Side-chain changes in a minibinder against a Nostoc tetratricopeptide repeat protein

The target is a tetratricopeptide repeat protein from Nostoc sp.

Target sequence: MQLGNTLVRQNRLSDAIATYQTALQFHPENFEIHLELAKTLEKDQKSDEAIAFYRCAIELNPDYSWLHKHLGDILAERGQINEASASYRHALQLQPRIL

Starting binder: SSPELREKFEKLIRLLNSGEPTEETVMEAVRVYREIKRLIPAREDLSEEEKERMHWIAAAPLLALMLKAERQ

Computed backbone of the complex, before any changes:
Amino acid sequence: MQLGNTLVRQNRLSDAIATYQTALQFHPENFEIHLELAKTLEKDQKSDEAIAFYRCAIELNPDYSWLHKHLGDILAERGQINEASASYRHALQLQPRIL
Amino acid sequence: SSPELREKFEKLIRLLNSGEPTEETVMEAVRVYREIKRLIPAREDLSEEEKERMHWIAAAPLLALMLKAERQ
Repeated sequence: MQLGNTLVRQNRLSDAIATYQTALQFHPENFEIHLELAKTLEKDQKSDEAIAFYRCAIELNPDYSWLHKHLGDILAERGQINEASASYRHALQLQPRIL
Repeated sequence: SSPELREKFEKLIRLLNSGEPTEETVMEAVRVYREIKRLIPAREDLSEEEKERMHWIAAAPLLALMLKAERQ
């Protein structure tokens, strides 16, 4: 986990991804590892893979509103507007005081 | 705060308040939202919590516009 975070800070994204994947072998339902792996894949421009791990992270912590908003951001950037609006709506249901 | 960031927020609100939105209007709003996200990290006068709130403040009008467009 901490080694992967260091590699991301050094912009060594492929090495970071491999480190996180190894960590998942030992902690397969760890929310933070799924989340950091998804963020690193997104930074490495592997958006399809990143979305998959963001969805896994959502399954592990469904009440984390940031995840739903961020998935909405990714979907919106890809032109998937109906899916983006659904994700944003879910995020705002978890954080209603923003509006 | 930044004049450029304020102008982008104002543009997003103007897009929301335009007439019947098209898919092109929504995609323009997505591009403006992306620019807002790009400008927020440079605000060293803001805490990480304040930056997160700005991301949410920008996302709300984008969602509202998307919902308006869905009704068409």

All structures and binding outcomes here are computational predictions, and none has been measured.

Trial 1. His55→Ser, in helix 3 of the starting binder, was predicted to strengthen binding. The histidine had only grazed the target's Lys69, whereas the serine formed a hydrogen bond with it, a likely source of the gain. This variant became the template, the best design so far and the basis for further changes.

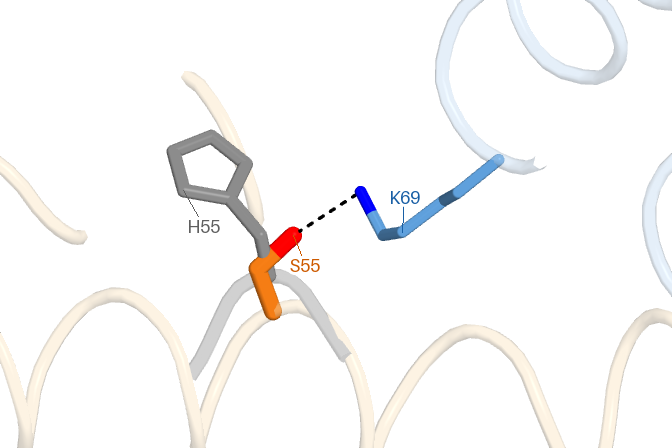
His55→Ser beside target Lys69, with the old side chain in gray, the new one in orange and target residues in blue. The close-ups each come from a single predicted structure, whose polar contacts are dashed; the discussion ignores those that don't recur across predictions.

Trial 2. With Ala69→Trp in binder helix 3, predicted binding was stronger. Alanine had made no lasting contact, but the large indole ring reached the target's Ile81, probably burying more hydrophobic surface. The change was carried forward.

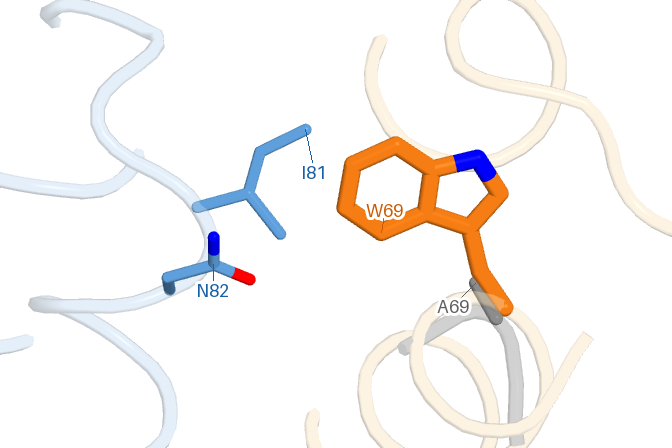
Binder Ala69→Trp with target Ile81 and Asn82.

Trial 3. Glu70→Ile, the next position along, was predicted to be deleterious. Both side chains lay against the target's Asn82, but only glutamate could hydrogen-bond to target Ser85, suggesting that this spot needs a polar partner. The template kept Glu70.

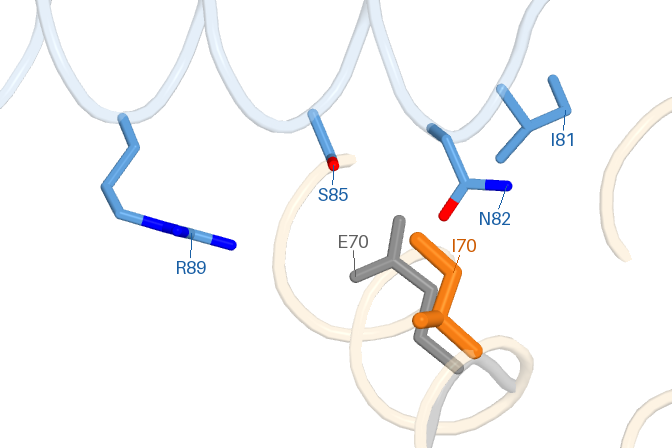
Glu70→Ile with target Ile81, Asn82, Ser85 and Arg89.

Trial 4. Trp56→Phe in helix 3 was predicted to be neutral. The smaller ring still met the target's Ser65, Lys69, Ala91 and Ile98, and exchanged Leu92 for Trp66 and Gln95. This largely nonpolar patch apparently did not require an indole. The template was unchanged.

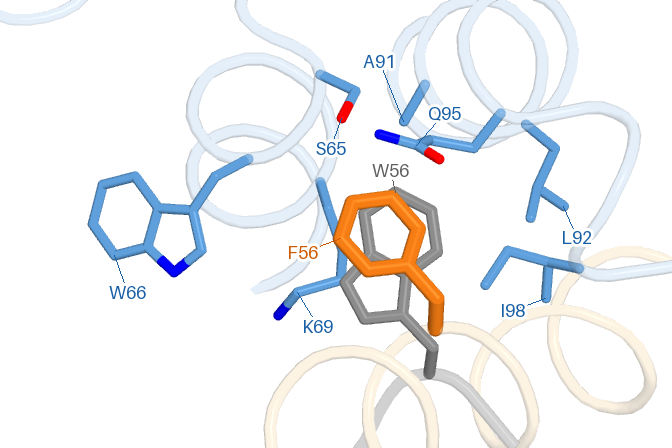
Trp56→Phe among target Ser65, Trp66, Lys69, Ala91, Leu92, Gln95 and Ile98.

Trial 5. Lys37→Ile in helix 2 was predicted to weaken binding greatly. Lysine had formed salt bridges with the target's Asp73 and Glu77, while the shorter, uncharged isoleucine made no persistent contact. Losing a positive charge beside this acidic pair probably explained the drop, and Lys37 stayed.

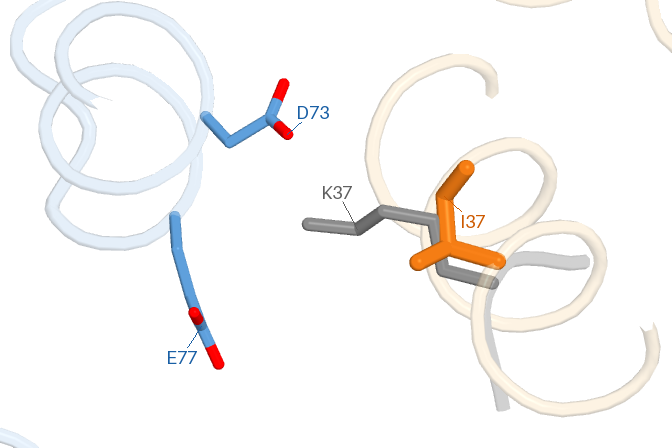
Lys37→Ile opposite target Asp73 and Glu77.

Trial 6. Pro41→Ala in helix 2 and Trp56→Leu in helix 3 together outperformed the template in silico. Neither residue at position 41 touched the target steadily, though alanine generally suits a helix better. Leu56 kept the contacts with target Lys69, Ala91, Leu92 and Ile98, trading Ser65 for Gln95. Nearby, binder Glu52, Ile57 and Ala59 gained contacts with target Trp66, Ile98 and Tyr88, respectively, while a few others were lost. Helix 3 may have settled more closely, but neither change could be credited alone. Both entered the template.

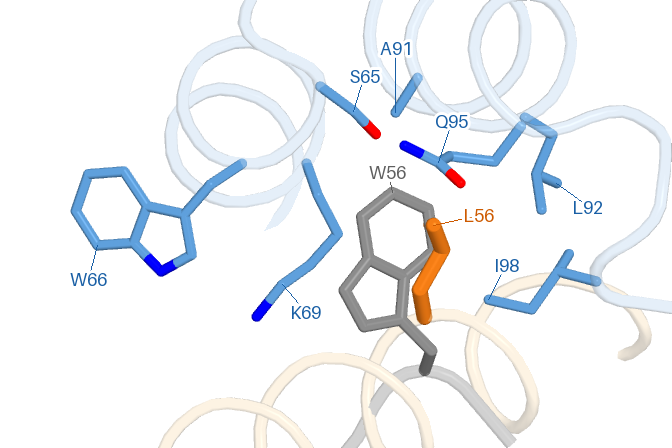
Trp56→Leu among target Ser65, Trp66, Lys69, Ala91, Leu92, Gln95 and Ile98.

Trial 7. Combining Val26→Ala in helix 2 with Glu70→Asp made predicted binding much weaker, and no reliable bound arrangement emerged. Val26 had rested on the target's Ile81, and Glu70 had hydrogen-bonded to its Ser85. Either shortened side chain might have fallen short of its partner. Both changes were dropped.

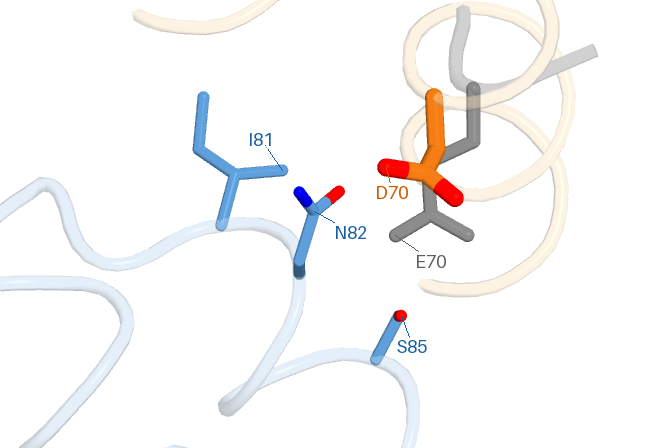
Glu70→Asp, overlaid on the template's pose, with target Ile81, Asn82 and Ser85.

Trial 8. Glu52→Thr in helix 3 underperformed by a wide margin in silico and was discarded. Threonine still touched the target's Trp66, so the local contact did not explain the result. Elsewhere, binder Glu23 and Ala60 parted from target Ile81 and Leu99. The lost charge, or threonine's poorer fit in a helix, may have mattered.

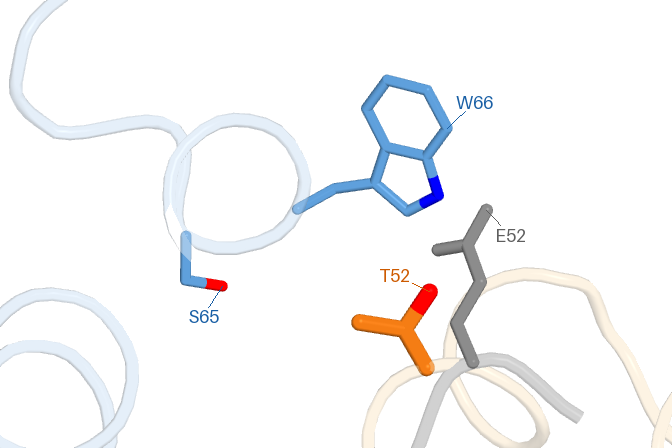
Glu52→Thr near target Ser65 and Trp66.

Trial 9. Predicted binding was essentially unchanged by Glu23→Tyr in helix 2. Packing against the target's Ile81 gave way to a hydrogen bond with the backbone of its loop residue Gly79, apparently an even exchange. Glu23 remained.

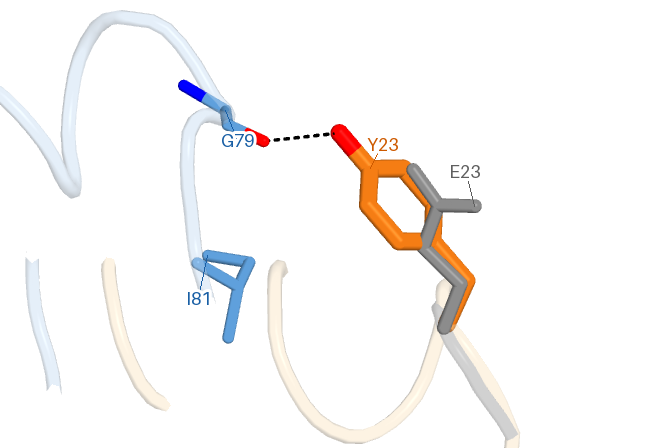
Glu23→Tyr near target Gly79 and Ile81.

Trial 10. The Val30→Leu variant, altered in helix 2, was predicted to bind more weakly. Valine had sat against the target's Ala76 and Glu77, but leucine only brushed Ala76 and Ile81. Binder Glu23, Met27 and Met66 also lost contacts, as though the larger side chain had pushed the surfaces apart. Val30 was retained.

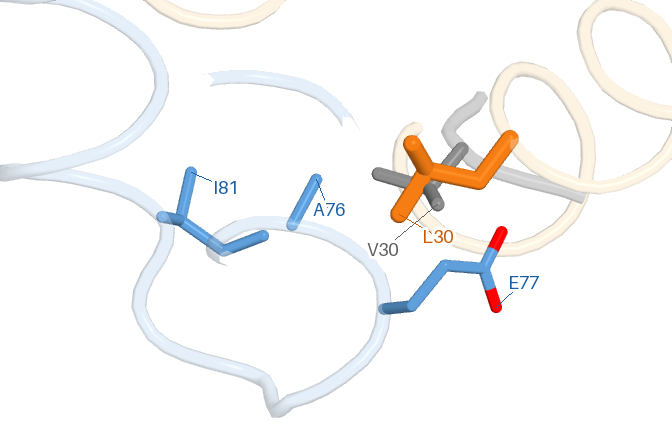
Val30→Leu with target Ala76, Glu77 and Ile81.

Trial 11. Glu52→Asp was predicted to be neutral, and the template stood. Aspartate, like glutamate, lay against the target's Trp66. Since threonine had also kept that contact yet fared badly, negative charge seemed to matter more here than length.

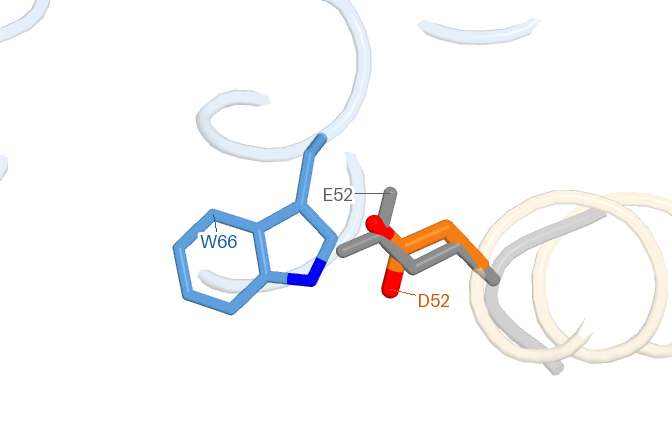
Glu52→Asp beside target Trp66.

Trial 12. Leu56→Trp with Glu70→Leu was predicted to be strongly deleterious. Tryptophan kept leucine's partners and regained the target's Ser65. Leu70 touched target Asn82 but could not hydrogen-bond to Ser85, echoing trial 3. Polar contacts gained elsewhere evidently did not compensate. The blame could not be divided between the changes, and neither was kept.

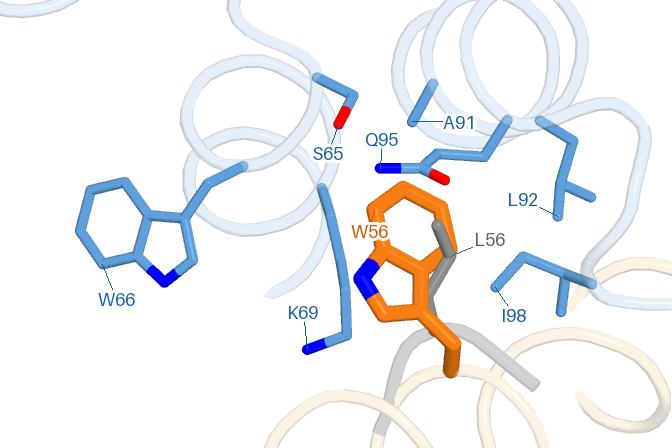
Leu56→Trp among target Ser65, Trp66, Lys69, Ala91, Leu92, Gln95 and Ile98.

Trial 13. For Leu67→Phe with Glu70→Asp, both in helix 3, predicted binding was far weaker, and the model could not place the binder with confidence. Leu67 had lightly touched the target's Ser85 and Arg89, where a ring might not fit. Asp70 had also featured in trial 7, making it a suspect, but it was never tested alone. The pair was set aside.

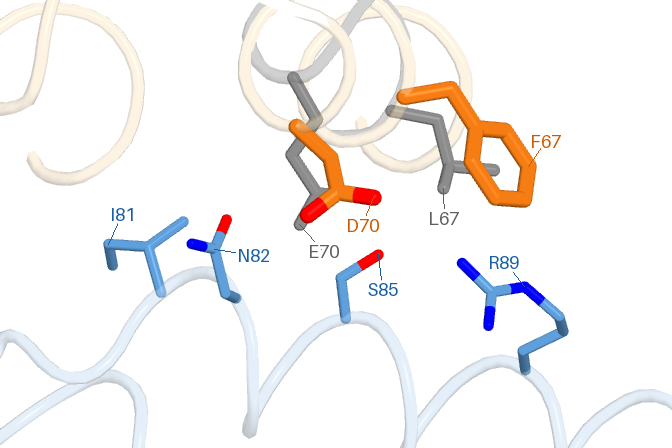
Glu70→Asp and Leu67→Phe with target Ile81, Asn82, Ser85 and Arg89.

Trial 14. Tyr33→Glu in helix 2 was predicted to weaken binding sharply, leaving the binder's position uncertain. Tyrosine had both packed against the target's Asp73 and hydrogen-bonded to it. Glutamate removed the ring and probably set like charges against each other. Tyr33 stayed.

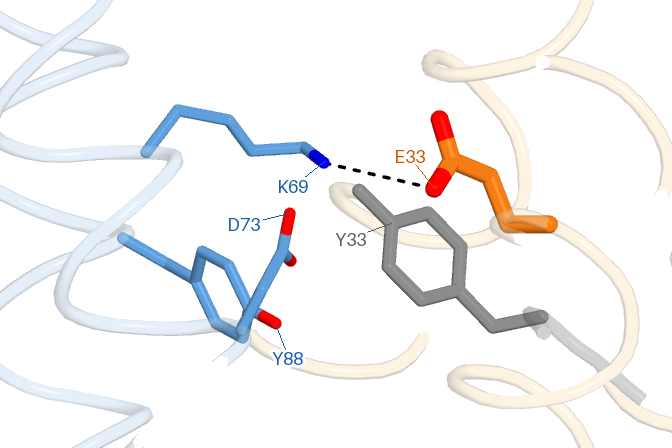
Tyr33→Glu with target Lys69, Asp73 and Tyr88.

Trial 15. A variant carrying Arg34→Tyr in helix 2 and Leu67→Phe was predicted to bind much more weakly, with no dependable model of the complex. Tyrosine could not reproduce arginine's salt bridge to the target's Glu77. However, Phe67 had also been present in trial 13, so the cause remained open. Neither change was adopted.

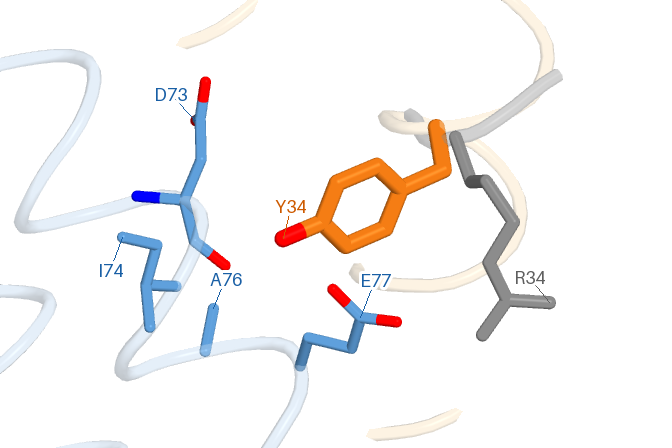
Arg34→Tyr with target Asp73, Ile74, Ala76 and Glu77.

Trial 16. Ala59→Lys in helix 3 underperformed badly in silico and gave no trustworthy docked structure. Alanine's methyl group had nestled against the target's Tyr88, where a long, charged side chain probably lacked room. The template kept Ala59.

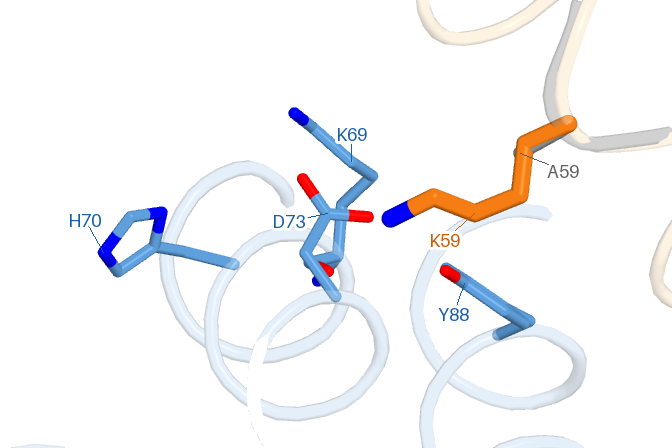
Ala59→Lys, overlaid on the template's pose, with target Lys69, His70, Asp73 and Tyr88.

The best design was the template from trial 6, carrying Pro41→Ala, His55→Ser, Trp56→Leu and Ala69→Trp. Its modelled interface was confident, and its predicted binding was far stronger than the starting binder's, although the Ser55 hydrogen bond was no longer a steady feature.

Final binder: SSPELREKFEKLIRLLNSGEPTEETVMEAVRVYREIKRLIAAREDLSEEEKERMSLIAAAPLLALMLKWERQ

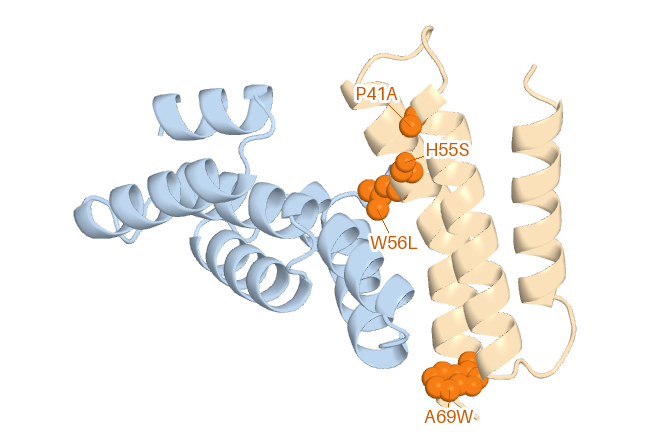
The final complex, with the target in pale blue, the binder in pale orange and the changed side chains as orange spheres.

Against this target, the predictions favored broad nonpolar packing supported by specific polar contacts. Binder Val26, Met27, Met66 and Trp69 covered the target's Ile81, while Ala59, Leu62, Leu63 and Met66 covered its Tyr88. Binder Leu56, together with Ala41, was preferred to tryptophan at the patch around target Leu92 and Ile98. Small side chains suited binder positions 30 and 59, where larger ones were predicted to be deleterious.

The target's acidic Asp73 and Glu77 were best matched by binder Lys37 and Tyr33, alongside Arg34, whose role was not isolated. The predictions also favored serine at binder position 55, an acidic residue at 52, and glutamate at 70 to reach target Ser85. They argued against placing negative charge opposite target Asp73 and against replacing binder Lys37 or Glu70 with hydrophobic side chains.